Antibody Fv designs against a cyclase

Target cyclase sequence: MAYIYARHEVESYERWERVHEANAETRAAHGSLGSTVYRPTRGRDEAGTEVVLVVLEVADDRLDEMLAYSRSSELRETMEAAGVVGIRDSAVVEKVHEMDA

Starting Fv, with heavy (HC) and light (LC) chains each numbered sequentially: VH: EVQLQESGPSLVKPSQTLSLTCSVTGDSITRNFGSWIRKFPGNKLEYMGYIRYRDRTYYHPSLKSRISITRDTSKNQYYLQLNSVTTEDTATYYCARPQFAYWGQGTSVTVSS VL: DIVLTQSPATLSVTPGDSVSLSCRASQSIDGLLHWYQQKSHESPRLLIKYTKKRASGIPSRFSGSGSGTDFTLSINSVETEDFGMYFCQQLDKKPYTFGGGTKLEIK

Modelled complex:
Amino acid sequence: MAYIYARHEVESYERWERVHEANAETRAAHGSLGSTVYRPTRGRDEAGTEVVLVVLEVADDRLDEMLAYSRSSELRETMEAAGVVGIRDSAVVEKVHEMDA
Amino acid sequence: EVQLQESGPSLVKPSQTLSLTCSVTGDSITRNFGSWIRKFPGNKLEYMGYIRYRDRTYYHPSLKSRISITRDTSKNQYYLQLNSVTTEDTATYYCARPQFAYWGQGTSVTVSS
Amino acid sequence: DIVLTQSPATLSVTPGDSVSLSCRASQSIDGLLHWYQQKSHESPRLLIKYTKKRASGIPSRFSGSGSGTDFTLSINSVETEDFGMYFCQQLDKKPYTFGGGTKLEIK
């Protein structure tokens, strides 16, 4: 199981969420198995910046396909529709530890 | 090429259950969405719901009490059940991946005594 | 539910004409609107995503525009293969709803 996270700057969380839901079929077709979305409620990002942290769960055998999609004009157009104005950071990551604590 | 094909009865009596099958070729359904959409007389389309990875579903609120969407990944098929049908459920039923323009040909279902 | 009203119901044209098809939403949908084509005896085909983004393989004679509640599909120089039904769909709020369609037919 591979994971991709990204922190997007958005004009409106509500608009971003609607496009995120509307684009779910397309993400699934490119290898997404699910997503978890976080919004800052405290800390530096709450100082007037609308930021969305997305963590995608991606099938290992389709990671390259998802990465190609992430660079595609199709995703760029979708992000424009979602009101994404910038990307703070992103990475492909591995879940190396998990605990109930 | 992905192809979807609906099958099932063309005539159902009121109060019975409508059961339809969608057979998919050219791609696995396991990680994809499968949607059901119907077209009423007069060309009105209704998005009925979907099933996706791990059998998670969404149903149109007006149908939620009587609709069930299921699948069998080993047969690569989706299923629609609509309970307690009335003449207002007369429509052409499609299975689809609408955002990829993969729609079945549709199957016409009449609900009549 | 968000109601989409398409007009005209039928549009009769000669190949080579340019046409516009209207879709009006009962409330603002922030441009989350798709357009589909359905020719006789064929499956629907996605034409336009998110108001103005042509889907893969769609000819440049198709374009979309609009905002808020008013949306337009334009076909520049209609070709004989373009005749059929055209539907809009909103993806702003579930349930995702469709318009009633516009039939494009040969004059």

All structures and outcomes here are computed predictions, and none has been confirmed by experiment.

1. The replacements are HC R31Y/F33Y and LC G31V. HC R31 lies against target L33 and A59 and pairs with D61, HC F33 covers target A24, E25 and A28, and LC G31 has no steady contact. When these enter the starting design, predicted binding improves, and the variant becomes the current lead. Both tyrosines keep the existing packing, though the D61 salt bridge goes. LC V31 grazes target R15 and A81, and LC D30 gains a salt bridge to R15. Fuller coverage of the target may outweigh the lost charge pair.

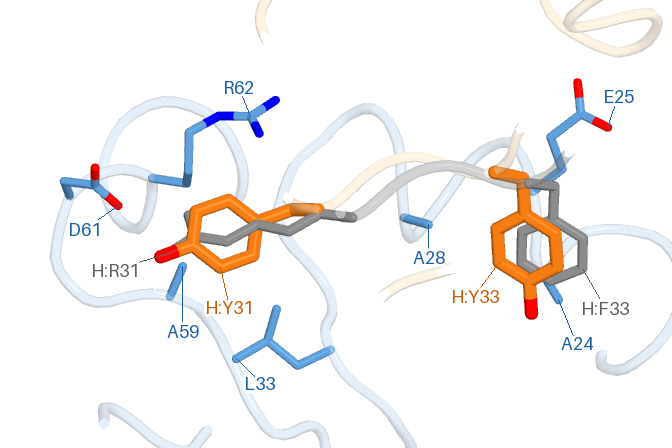
HC R31Y/F33Y near target A24, E25, A28, L33, A59 and D61, with old side chains gray, new ones orange and target residues blue. In every panel, a dashed line is a polar contact in that particular model; the description keeps to bonds found in a majority of the models.

2. Next come HC Y33S/S35H/R52I and LC L32W. HC Y33 covers target A24, E25 and A28, HC S35 has no steady contact, HC R52 brushes target L33, and LC L32 rests on target R18 and V19. Predicted affinity decreases sharply relative to the current lead. No reliable complex emerges, so causes are conjectural: serine gives up the ring's broad surface, and tryptophan may crowd the target helix.

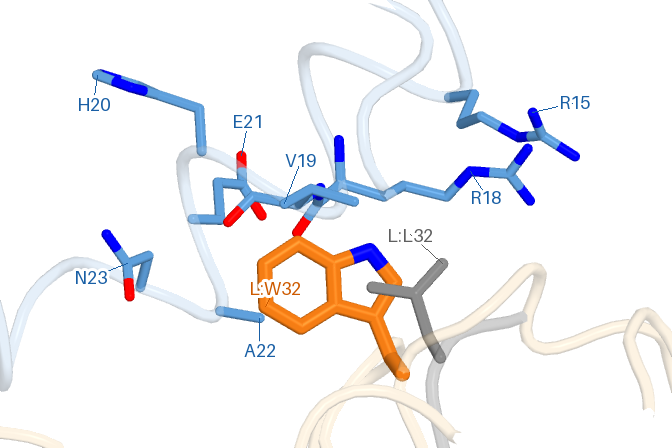
LC L32W, laid onto the lead's pose, beside target R18, V19 and A22.

3. This trial combines HC Y31S/Y33R/S35K with LC Y50H. The HC tyrosines cover target L33, A59 and the helix around A24, HC S35 makes no steady contact, and LC Y50 spans target V19, A22, T78 and A81. Once these replacements are made, the modelled interaction is severely undermined. The binder has no dependable placement, plausibly because three tyrosines on largely nonpolar patches give way to more polar residues.

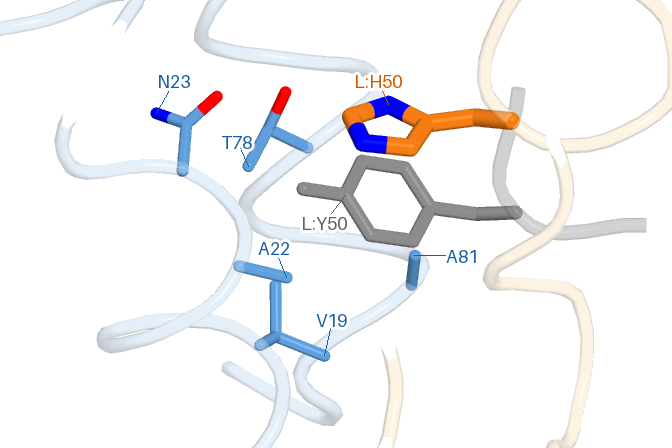
LC Y50H among target V19, A22, T78 and A81.

4. Of the residues replaced in HC G34L/P98G and LC K94L, only HC P98 has a steady contact, with target E25. Relative to the current lead, the set makes the predicted interaction far weaker. The model cannot settle on a complex, and the contacts offer little explanation. Leucine may not fit in the space of a glycine at the base of CDR-H1.

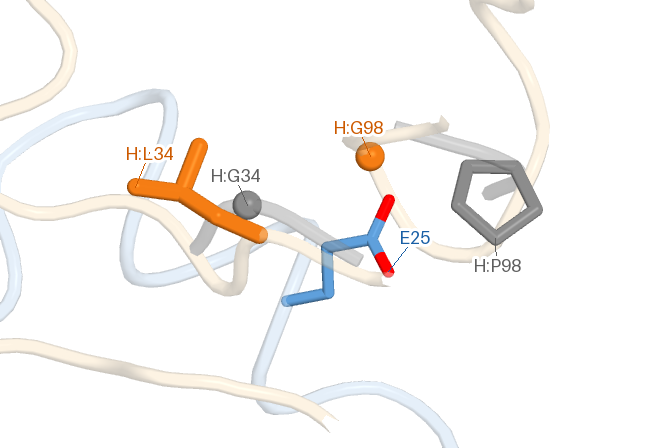
HC P98G/G34L, laid onto the lead's pose, near target E25.

5. The set is HC N32L/Y33F/F100W with LC K53R. HC N32 skims target A28 and A29, HC Y33 covers A24, E25 and A28, and HC F100 meets T26, A29 and H30. LC K53 lies along target E77 and pairs with E80. These replacements leave an about equally good binder by prediction, so the lead stands. Both new rings keep their predecessors' partners, and HC L32 settles on target A29. LC R53 retains the E80 salt bridge and hydrogen-bonds to the E77 backbone. Largely conserved chemistry probably explains the tie.

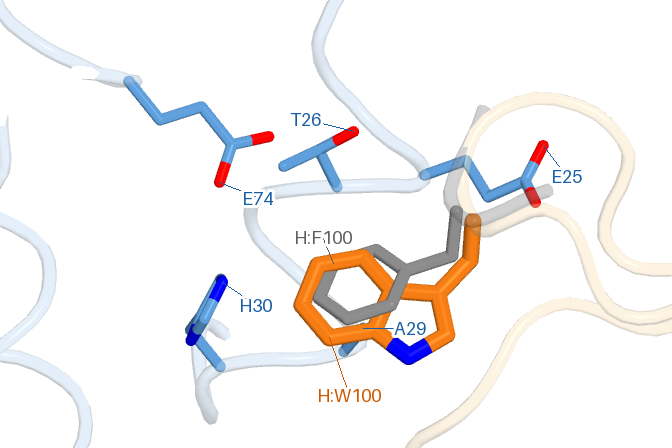
HC F100W beside target T26, A29 and H30.

6. Two replacements are made, HC R52S and LC D92Y. HC R52 only brushes target L33, while LC D92 lies against target R18 and forms a salt bridge with it. The predicted outcome for binding is a steep decline. No credible binding mode remains. Losing the carboxylate that pairs with R18 is a natural explanation, although HC R52 could also support its own loop.

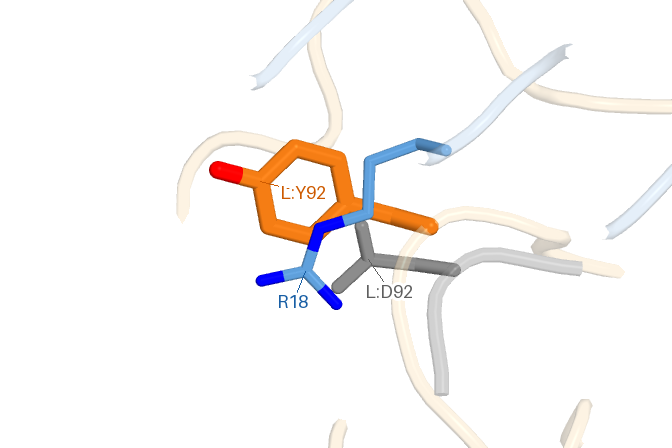
LC D92Y beside target R18.

7. HC P98G, which alters a contact with target E25, is now paired with LC K53F, at the lysine that touches target E77 and pairs with E80. When both enter the current lead, predicted binding improves, and they are carried forward. LC F53 lies across E77 and E80, probably on their aliphatic stems, while LC K52 takes over the E80 salt bridge. HC G98 only grazes target E25 and T26, and HC S35 now hydrogen-bonds to E25. LC V31 closes on target A81, though HC F100 loses T26 and A29, and LC Y50 loses A22. The benefit may come from adding a ring while a neighbor preserves the charge pair.

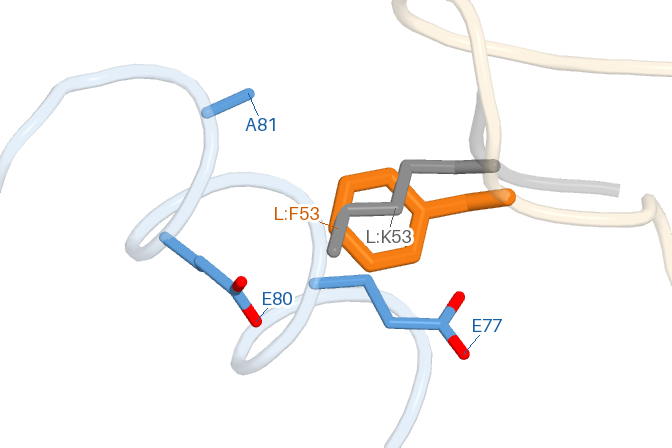
LC K53F beside target E77, E80 and A81.

8. HC S35V and LC L32F replace the serine bonded to target E25 and the leucine on target R18 and V19. Predicted affinity decreases against the current lead. Valine cannot make the hydrogen bond. LC F32 additionally reaches target R15, but LC D30 loses its hold on that arginine, and HC N32 loses its bond to the target A29 backbone. The larger ring may displace more than it adds.

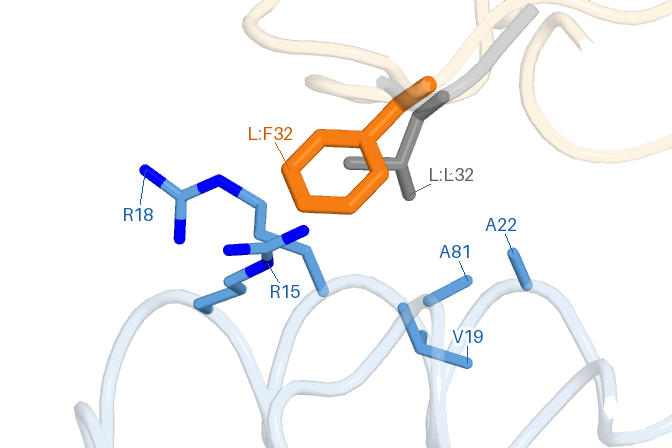
LC L32F near target R15, R18 and V19.

9. This trial makes HC R97E and LC D30N/K49L/Y50D. HC R97 skims target E25, LC D30 and framework K49 pair with target R15 and E74 respectively, and LC Y50 covers target V19, T78 and A81. Once they are made, the predicted interaction is badly undermined. The complex is too uncertain to read. Likely liabilities include a new acid near E25 and another on the nonpolar patch the tyrosine occupied.

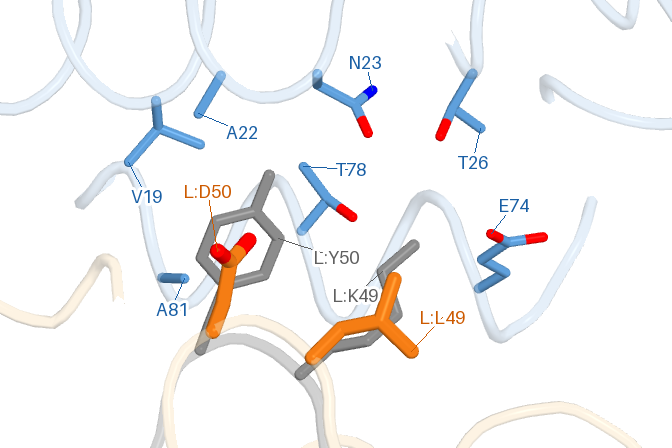
LC Y50D/K49L, laid onto the lead's pose, near target V19, E74, T78 and A81.

10. HC N32Q accompanies LC D30S/Y50I. HC N32 bonds to the target A29 backbone, LC D30 pairs with target R15, and LC Y50 bridges two target helices through V19, T78 and A81. Relative to the current lead, these make the modelled interaction much weaker. The binder again lacks a trustworthy position. Histidine, aspartate and now isoleucine at LC 50 all appear in large declines, suggesting that tyrosine's reach matters beyond simple hydrophobicity.

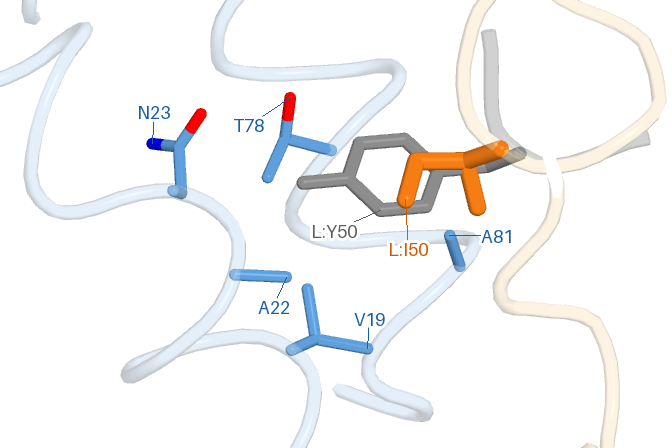
LC Y50I, laid onto the lead's pose, near target V19, T78 and A81.

11. HC Y53L and LC D30F replace a ring on target L33 and the aspartate paired with target R15. They leave a binder predicted to be about as good, and are not kept. HC L53 scarcely reaches L33, whereas LC F30 spreads over target E14, R15 and R18. HC Y31 gains contacts with target D61 and R62, while the hydrogen bonds from HC N32 and S35 lapse. Packing seems to offset the lost polar contacts, so losing LC D30 is unlikely by itself to explain trials 9 and 10.

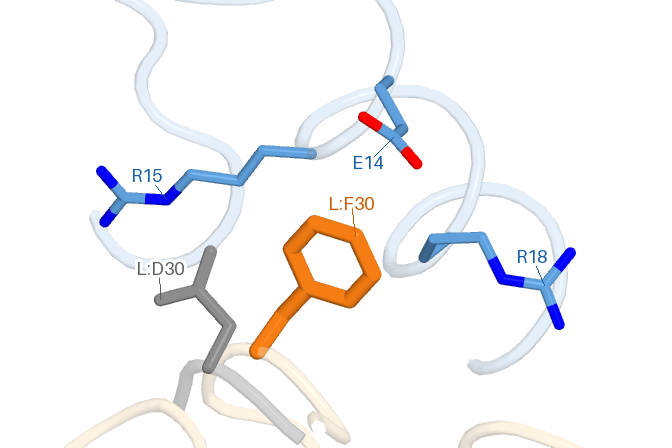
LC D30F against target E14, R15 and R18.

12. The replacements are HC Q99N/A101K and LC K94L/Y96R. HC Q99 rests on target E25 and bonds to it through its own backbone. LC Y96 grazes target E21 and A22, and the other two have no steady contact. The predicted outcome is an improvement, giving a new current lead. HC N99 keeps both E25 interactions and adds a hydrogen bond to the target A22 backbone, which the shorter amide may suit. HC K101 just reaches target E74, LC R96 grazes E21 and A22, and LC L94 stays clear. Both new cations sit near acids, which could help. Elsewhere, LC S28 bonds to target R18 and HC Y31 reaches R62, while the bonds of HC N32, HC S35 and LC K49 to target A29, E25 and E74 lapse. With HC P98G and LC K94L both accepted, HC G34L becomes the main suspect in trial 4.

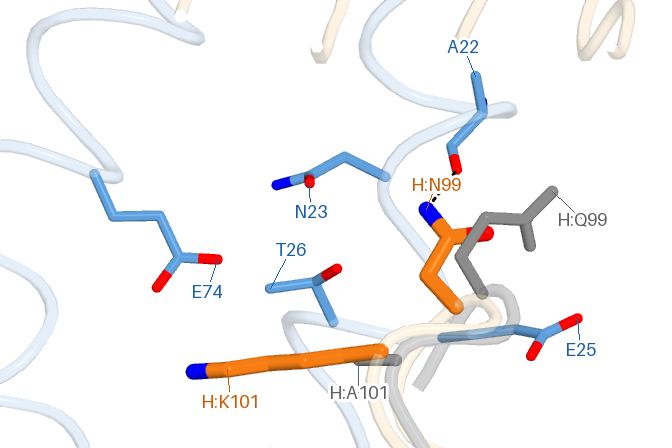
HC Q99N/A101K near target A22, E25 and E74.

13. HC S35T and LC L32Q alter a serine now just touching target E25 and the leucine on target R18 and V19. When they enter the current lead, predicted binding declines steeply. Both new residues keep the same partners, and although HC Y31 loses target R62, the contacts do not explain so large a drop. A polar amide may be a poor match for V19, or a branched residue may crowd HC 35.

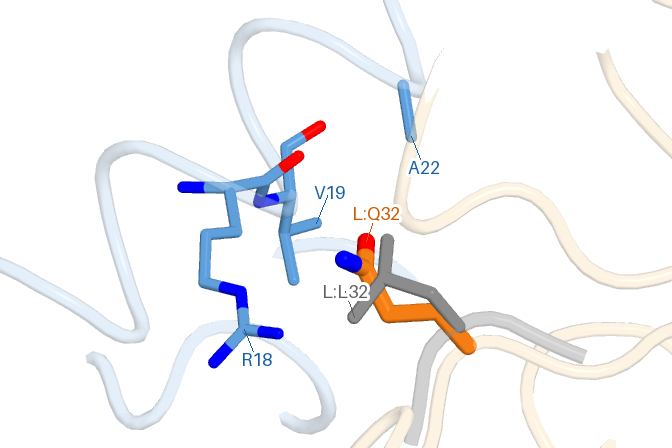
LC L32Q beside target R18, V19 and A22.

14. HC Y31L/N99K is combined with LC R54N. HC Y31 covers target L33, A59 and R62, HC N99 bonds to target A22 and E25, and LC R54 brushes target E77. Predicted affinity decreases greatly against the current lead. HC L31 touches target G31 and L33 but misses A59 and R62, HC K99 bonds only to target N23, and LC N54 has no steady partner. The HC D27 salt bridge to target R62 also disappears, along with hydrogen bonds from LC S28 and Y50. Leucine probably lacks the ring's reach, and lysine seems unable to reproduce the amide's close fit.

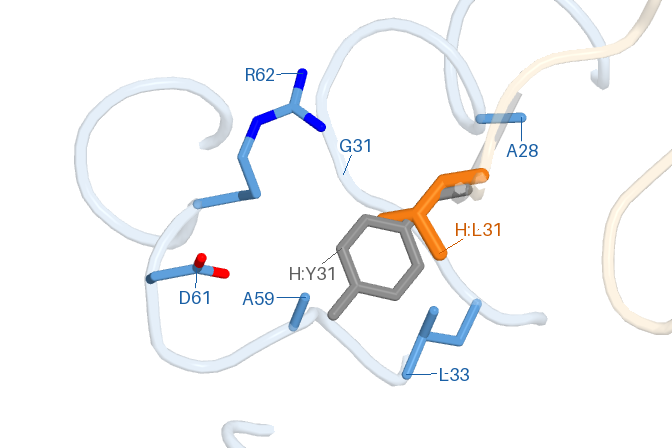
HC Y31L near target G31, L33, A59 and R62.

15. HC N32V/R52Y and LC F53R replace residues that respectively rest on target A29, brush L33, and cover E77 and E80. Once they are made, the modelled interaction is heavily undermined. No convincing complex forms. Arginine at LC 53 was tolerated in trial 5, whereas every set replacing HC R52 fares badly, hinting at a structural role that its faint target contact conceals.

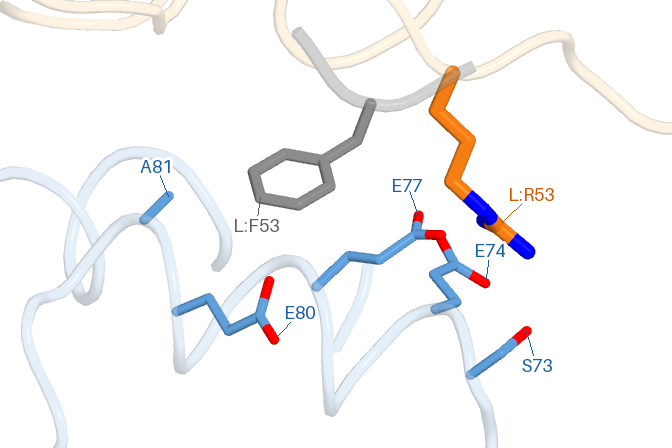
LC F53R near target E77 and E80.

16. This set is HC Y33P/S35D with LC I29Y. HC Y33 covers target A24, E25 and A28, while HC S35 and LC I29 skim target E25 and R18 respectively. Relative to the current lead, it makes the predicted interaction far weaker. The model finds no reliable arrangement. Proline removes the aromatic surface and may distort the loop, and aspartate could repel E25.

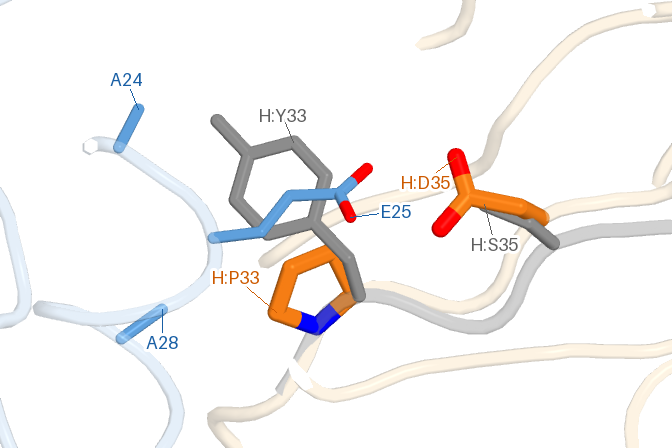
HC Y33P/S35D near target A24, E25 and A28.

The best design is that of trial 12, carrying HC R31Y/F33Y/P98G/Q99N/A101K and LC G31V/K53F/K94L/Y96R. Its interface is modelled with confidence, and it is predicted to bind far better than the start.

Final sequence: VH: EVQLQESGPSLVKPSQTLSLTCSVTGDSITYNYGSWIRKFPGNKLEYMGYIRYRDRTYYHPSLKSRISITRDTSKNQYYLQLNSVTTEDTATYYCARGNFKYWGQGTSVTVSS VL: DIVLTQSPATLSVTPGDSVSLSCRASQSIDVLLHWYQQKSHESPRLLIKYTKFRASGIPSRFSGSGSGTDFTLSINSVETEDFGMYFCQQLDKLPRTFGGGTKLEIK

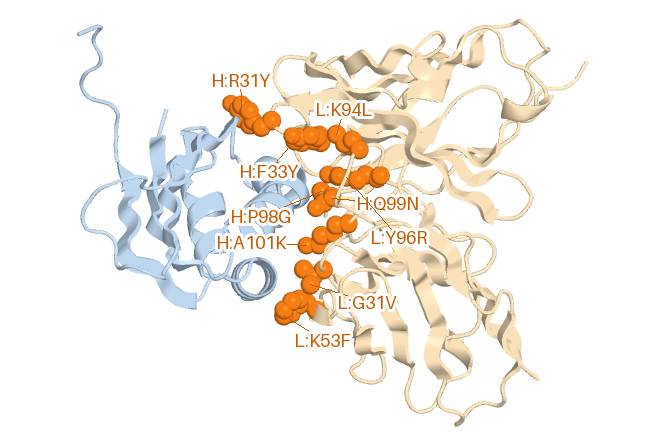
The whole final complex, with the target pale blue, the binder pale orange and side chains that differ from the start as orange spheres.

No replacement is tested alone, so preferences at individual positions are inferences. The predictions favor aromatic rings on the target's shallow patches: tyrosine at HC 31 over L33, A59 and R62, tyrosine or phenylalanine at HC 33 over A24, E25 and A28, tyrosine at LC 50 across V19, T78 and A81, and phenylalanine at LC 53 over E77 and E80. They also favor leucine at LC 32 against target R18 and V19, and asparagine at HC 99 for hydrogen bonds to target A22 and E25.

Around these, the favored design matches charges. LC D30 and D92 meet the target's R15 and R18 pair, HC D27 meets target R62, and LC K49 and K52 meet target E77 and E80. LC 30 appears able to take a ring instead. The predictions argue against stripping the aromatics at HC 31, HC 33 or LC 50, adding acids near target E25, and replacing LC L32 or D92. They also favor leaving HC G34, S35 and R52 alone, although these touch the target little or not at all.